The starting design was a 118-residue nanobody (VHH) set against the ribosome-associated heat shock protein Hsp15 from Sphingorhabdus.

Target sequence: MRIDKLLFFLRLAKSRSLALSWAEAGHIRLNGRRIEKGSAAVRIGDIITMPLGDAVLTLKLLSVPVRRGPASEAQLFYQRID

Starting design: QVKLEESGGGLVQAGGSLRLSCAASGRTSSTKGDGWFRQTPGKERELVAAIDRSKGKPHYADSVKGRFTISRDNAKSTVYLQMNSLKPEDTAVYYCAASSDSLLPAYWGPGTQVTVSS

The two are predicted to dock like this:
């Protein structure tokens, strides 16, 4: 799944375009490497590091969502590890 | 913390039914959503059903709509998955999961095997 769509579905970005802008600005790491495209492929078990306000969120993807559901559903898909 | 444990798995013939239970213990009042996931050999873990505690509207994967029902008994802190009209394709390890309304980790059970013979 694309990282920009994933962050939108997980409710970690309010819009897909915001997630895209984070990726293009080099603010996202995937398994320790900086990515430059919102189209970067993400798989179960990947470690994602991204902005969260003035801090950084590091998470492990536990499953891939197929929709942008409510927050209570979205939180089932990842584990914060920072 | 919250601890989850699944039960009710087993072997069943196609067309049959099983009811899975997910008992939660610990600080269960902090959880706001529940879900059932499944994983087949060689495939990724996928969401089967989820339920939001506040409005209680369930969501189902397309492959199980009309056959599976998720429900929650708040008094027992227990989530159920009623699985009817089972197909061999439903064979998987089933995991229950619970989330909070914070950035805390989701809680997951160890899983229970469901095997549907043709």

All structures and outcomes here were computed rather than measured, and real binding may differ. Residues are numbered sequentially along each chain, not by an antibody scheme.

The nanobody sat against a helical stretch of the target, around S72 to F77. From its framework, F37 lay against target S63, L76 and F77, L47 against target E73 and F77, and E44 against target I44, while the R45 backbone hydrogen-bonded to target S63. In CDR2, A50 met target E73, D52 hydrogen-bonded to target S72, and H59 rested on target R67. In CDR3, S99 hydrogen-bonded to the backbone of target S72 and touched Q75 and L76. Further along that loop, L103 reached target L52 and R80, P105 met target Q79, and A106 met target L76.

## Mutant 1: positions 99 and 102

With S to W at position 99 and S to Y at position 102, predicted recognition of the target was far poorer than in the starting design. In CDR3, S99 had bonded to the target's S72 backbone, while S102 only grazed target Q75. With two aromatic rings there, the binder could not be placed reliably, perhaps because of crowding. The starting design remained the current lead.

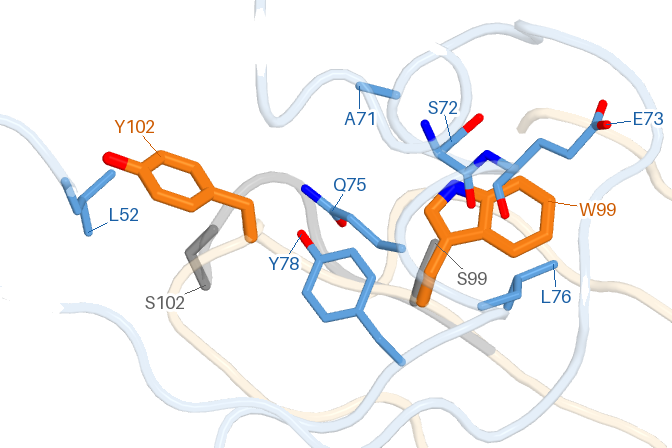
S to W at position 99 and S to Y at position 102, laid onto the earlier pose near target S72, Q75 and L76, with old side chains gray, new ones orange and target residues blue. The close-ups each come from a single predicted structure, whose polar contacts are dashed; the text follows the consensus of the predictions, so the two can differ.

## Mutant 2: positions 98 and 101

In terms of predicted binding, A to M at position 98 with D to S at position 101 was an improvement over the current lead. Before and after, these CDR3 residues only brushed target L76 and Q75, respectively, though binder S99 now also packed against target S72. The loop may have settled differently, but the contacts did not show which mutation mattered. Both were carried forward.

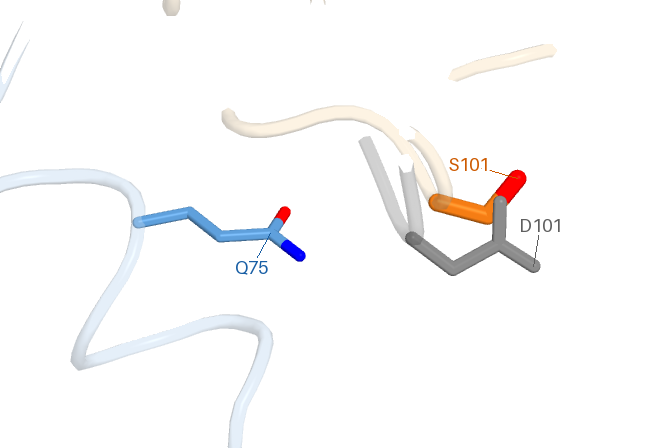
D to S at position 101, beside target Q75.

## Mutant 3: positions 33 and 59

Carrying G to L at position 33 and H to Y at position 59, the nanobody was predicted to bind far more weakly than the current lead. G33 in CDR1 had skimmed target S72, and H59 in CDR2 had both touched and hydrogen-bonded to target R67. No dependable pose emerged, so the two effects could not be separated.

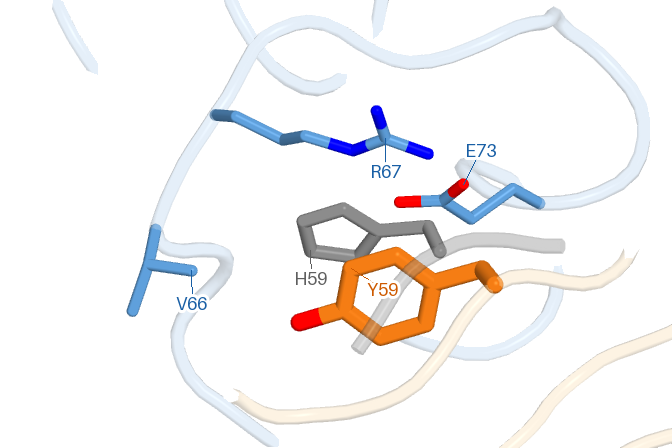
H to Y at position 59, with target V66, R67 and E73.

## Mutant 4: positions 33 and 59

The mutant with G to H at position 33 and H to W at position 59 showed much poorer computed binding. Its placement on the target was uncertain. Unlike histidine, tryptophan has no ring nitrogen able to accept a hydrogen bond from target R67, but the added bulk near target S72 could equally have been responsible.

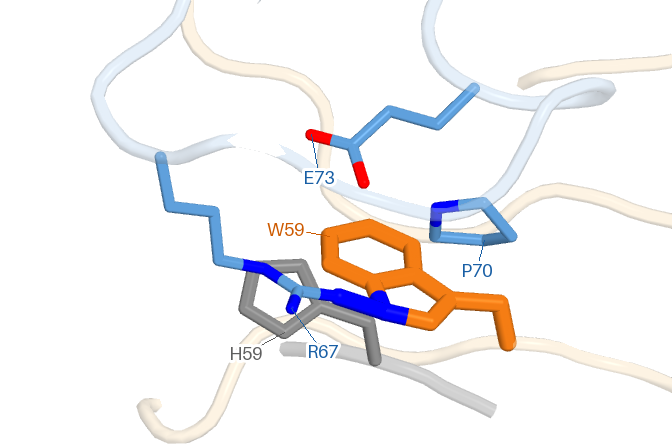
H to W at position 59, with target R67, P70 and E73.

## Mutant 5: positions 99 and 102

Our calculations indicated that S to Q at position 99 with S to L at position 102 strongly disfavored complex formation. Binder S99 had nestled against target S72 and L76, whereas S102 hardly reached the target. The mutant found no convincing pose. Glutamine can still form hydrogen bonds, so its length may have been the difficulty, although the leucine could not be cleared.

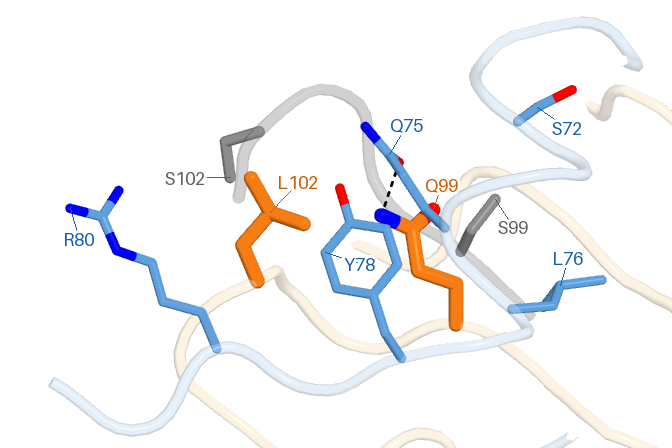
S to Q at position 99 and S to L at position 102, near target S72, Q75 and L76.

## Mutant 6: position 99

The complex formed with the binder bearing S to H at position 99 was predicted to be far looser than with the current lead. H99 kept the bond to the target's S72 backbone and the packing on S72 and L76, and added packing and a hydrogen bond with target Q75. Binder D52 also gained contact with target S72. These richer contacts did not explain the loss, but this mutation alone was enough to cause it.

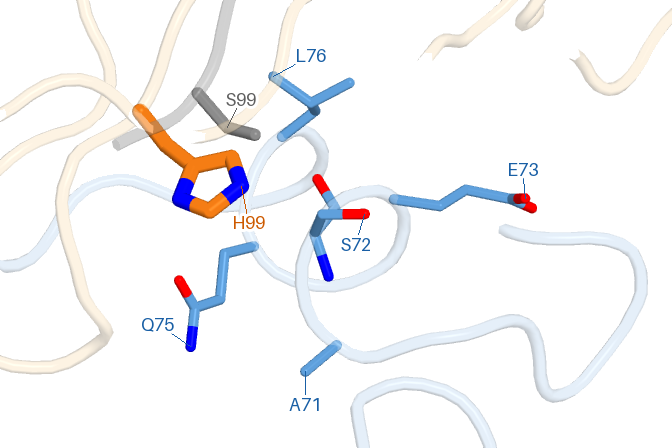
S to H at position 99, among target S72, Q75 and L76.

## Mutant 7: positions 32 and 99

With K to L at position 32 and S to Y at position 99, modelled recognition of the target was far poorer than in the current lead. K32 in CDR1 had only fringed target S72, and the mutant's contacts could not be assigned with confidence. Given the histidine result, the ring at position 99 was the likelier cause.

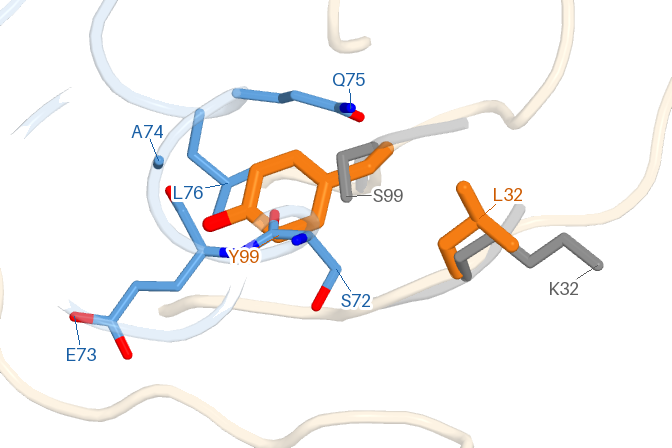
S to Y at position 99 and K to L at position 32, laid onto the earlier pose beside target S72 to L76.

## Mutant 8: positions 99 and 102

For expected binding, S to L at position 99 with S to K at position 102 was a large step backward. No reliable arrangement of the complex was found. Leucine is bulkier than serine and has no polar group to offer the target's S72 backbone, which may have mattered. The part played by the lysine, where serine had grazed target Q75, was unresolved.

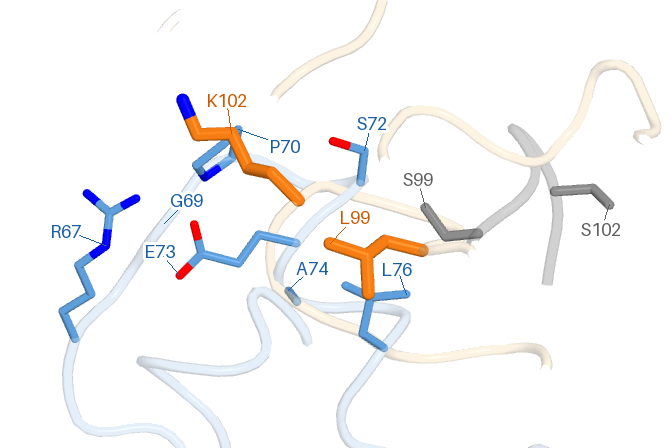
S to L at position 99 and S to K at position 102, laid onto the earlier pose with target R67, S72, E73 and L76.

## Mutant 9: positions 55 and 101

Carrying K to Y at position 55 and S to L at position 101, the nanobody was expected to be a weaker binder than the current lead. K55 in CDR2 had lightly touched target P70, as S101 in CDR3 had target Q75. Neither replacement held a consistent contact, so the added hydrophobic surface apparently found no partner.

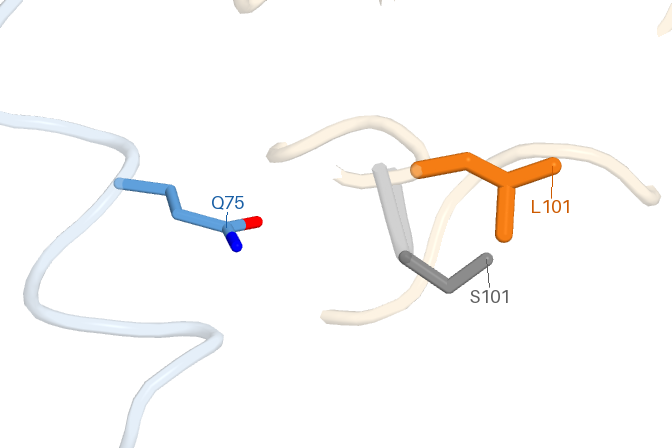
S to L at position 101, with target Q75.

## Mutant 10: positions 33 and 97

The mutant with G to D at position 33 and A to S at position 97 showed far poorer predicted binding. Binder G33 and A97 had been just within reach of target S72 and L76, respectively, and the mutant had no trustworthy pose. Polar groups may have been costly to bury there, though neither mutation was tried alone.

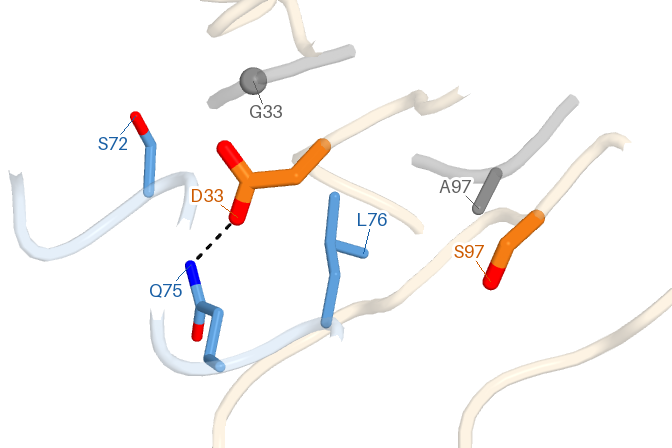
G to D at position 33 and A to S at position 97, near target S72, Q75 and L76.

## Mutant 11: position 105

Our calculations indicated that P to S at position 105 strongly favored complex formation. This CDR3 proline had leaned on target Q79, whereas serine hydrogen-bonded to the backbone of target R80. Binder A106 gained a backbone-to-backbone hydrogen bond with target Y78, and framework W108 bonded to the backbone of target L76, while binder S99 lost its packing on target S72.

Proline restricts the backbone and lacks an amide hydrogen. Replacing it probably let the loop line up with the target strand running from Y78 to R80. This mutant became the current lead.

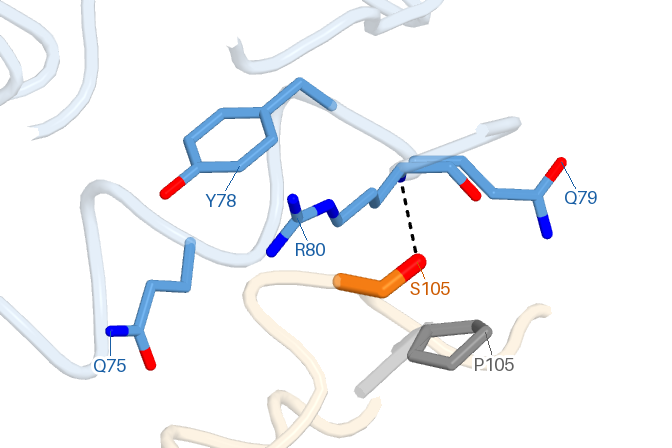
P to S at position 105, alongside target Y78, Q79 and R80.

## Mutant 12: positions 32 and 34

The complex with the binder bearing K to D at position 32 and D to Y at position 34 was predicted to be tighter than with the current lead. Old and new CDR1 residues alike only skimmed target S72 and L76, respectively. Elsewhere, binder S105 gained packing on target R80, and binder W108 on target S63. The benefit was therefore probably indirect, and could not be assigned to either mutation. Both were kept.

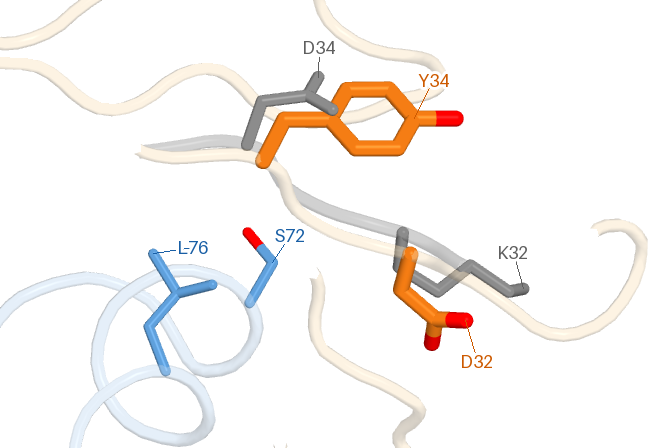
K to D at position 32 and D to Y at position 34, with target S72 and L76.

## Mutant 13: positions 50 and 105

With A to R at position 50 and S to D at position 105, computed recognition of the target was far poorer than in the current lead. In CDR2, R50 kept alanine's contact with target E73, added a salt bridge to it and reached target P70, but came close to the like charge of target R67. Binder D105 lost serine's hold on target R80, and the backbone bond between binder A106 and target Y78 disappeared. Repulsion, the loosened strand or both may have outweighed the salt bridge.

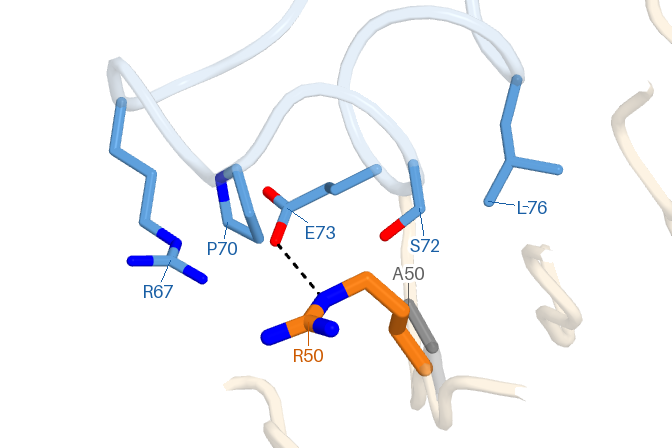
A to R at position 50, among target R67, P70 and E73.

## Mutant 14: positions 33 and 97

In terms of modelled binding, G to Y at position 33 with A to I at position 97 was a long step back. Both small binder residues had lain at the margin of target L76, with G33 also near target S72. The bulkier pair yielded no credible pose, consistent with limited room beside the helix.

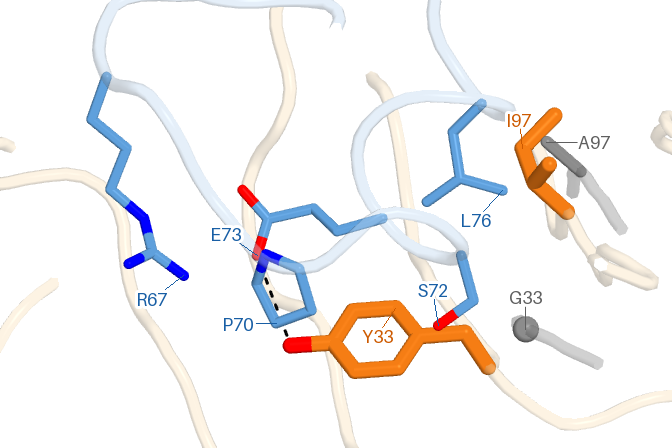
G to Y at position 33 and A to I at position 97, near target S72, E73 and L76.

## Mutant 15: positions 33 and 99

Carrying G to L at position 33 and S to R at position 99, the nanobody was predicted to be a much weaker binder. L33 pressed on target Q75 and L76. R99 gave up serine's bond to target S72, instead touching target L62 and Q79 and bonding to the backbones of Q75 and Y78. The pose shifted: binder A106 gained target L62, but binder E44, A50 and D52 lost their contacts with target I44, E73 and S72, respectively. The larger side chains seemed to fit only by displacing the nanobody.

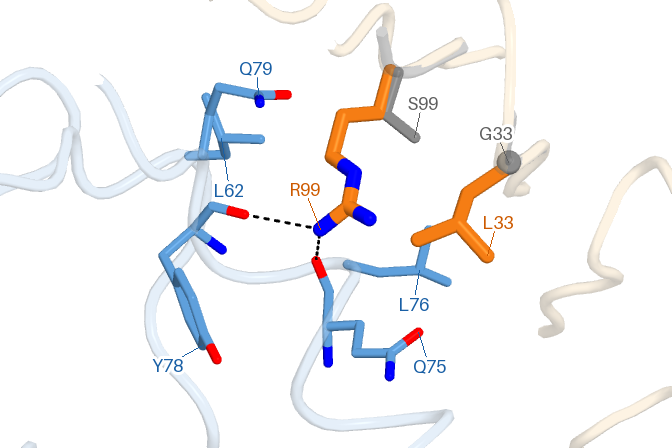
S to R at position 99 and G to L at position 33, with the old binder laid onto the new pose near target L62, Q75, L76, Y78 and Q79.

## Mutant 16: positions 99 and 105

The mutant with S to D at position 99 and S to R at position 105 showed much poorer expected binding. The two binder serines had bonded to the target backbone at S72 and R80, and without them no pose could be trusted. Larger, charged side chains were probably poor substitutes for these short hydroxyl groups.

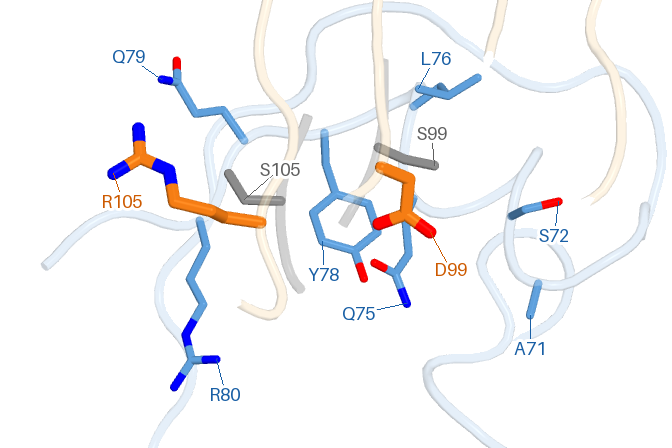
S to D at position 99 and S to R at position 105, with target S72, L76, Y78 and R80.

## Mutant 17: position 33

Our calculations indicated that G to W at position 33 heavily disfavored complex formation. Glycine had just brushed target S72 and L76, and tryptophan left the binder's position undetermined. This isolated position 33 and supported the inference that there was little space for a side chain.

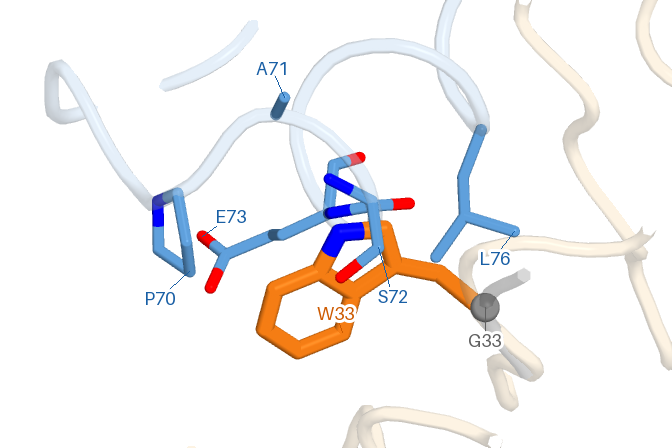
G to W at position 33, laid onto the earlier pose near target P70, S72 and L76.

## Mutant 18: position 35

The complex with the binder bearing G to Y at position 35 was modelled as far looser than with the current lead. This CDR1 glycine had scarcely contacted target L76, and the mutant had no well-defined pose. The ring may have crowded the target helix or the nanobody's own neighboring residues.

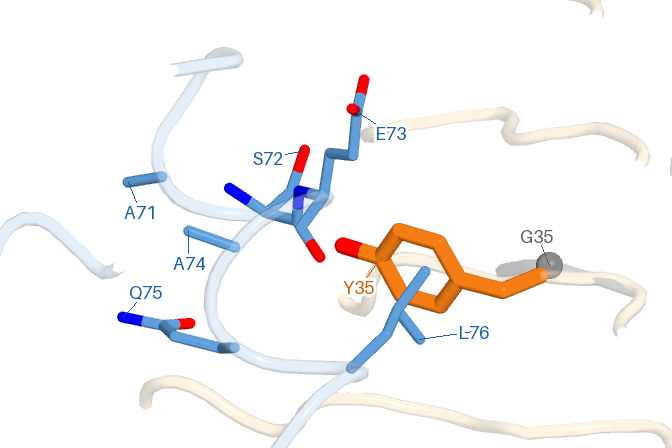
G to Y at position 35, laid onto the earlier pose beside target A71 to L76.

## Mutant 19: position 103

With L to T at position 103, predicted recognition of the target was about equal to that of the current lead. Either CDR3 residue made only glancing contact with target R80, suggesting that leucine's bulk contributed little. The hydrogen bond from binder D52 to target S72 was lost without evident cost. The mutation was not carried forward.

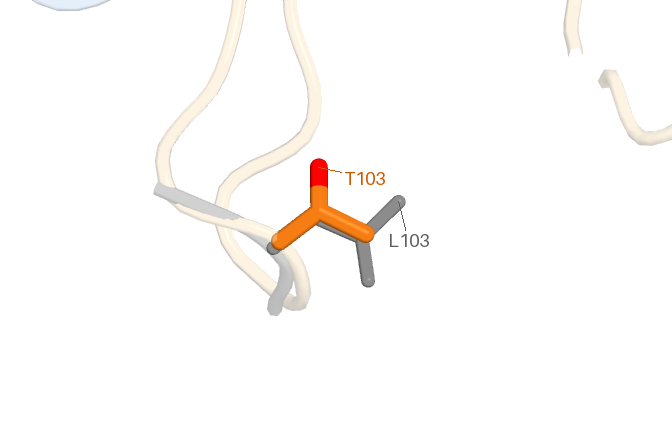
L to T at position 103, with no target residue close enough to be drawn.

## The final design and what the target favored

The best design overall was mutant 12, predicted to bind far better than the start. It carried K to D at position 32, D to Y at position 34, A to M at position 98, D to S at position 101 and P to S at position 105.

Final design: QVKLEESGGGLVQAGGSLRLSCAASGRTSSTDGYGWFRQTPGKERELVAAIDRSKGKPHYADSVKGRFTISRDNAKSTVYLQMNSLKPEDTAVYYCAMSSSSLLSAYWGPGTQVTVSS

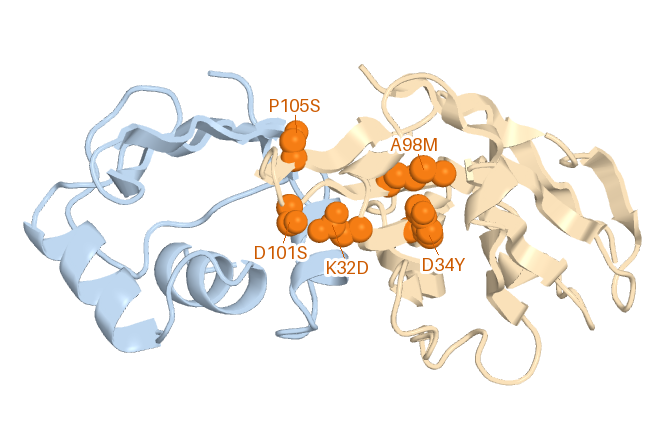
The whole final complex, with the target pale blue, the binder pale orange and the side chains that differ from the start as orange spheres.

The final interface was confidently modelled. The predictions favored hydrophobic cover for target L76 and F77, supplied by binder F37, L47 and A106, with binder W108 against target L62 and S63 and binder L104 against target L52. Binder D52 and the R45 backbone added hydrogen bonds. None of these positions was mutated, so their roles rested on contacts alone.

The clearest predicted preference was for small hydrogen-bonding residues facing the target backbone: serine at binder position 99 for the helix, and serine rather than proline at 105, where the loop paired with the strand. Glycine was favored at binder positions 33 and 35. Binder A50, H59 and A97 also seemed worth keeping, although they were changed only alongside other positions.

The predictions argued against enlarging binder positions 33, 35 or 99, even when that added contacts, and less firmly against a charge at 105 or a positive charge near target R67. They favored keeping side chains small against the helix and leaving CDR3 free to hydrogen-bond along the target strand.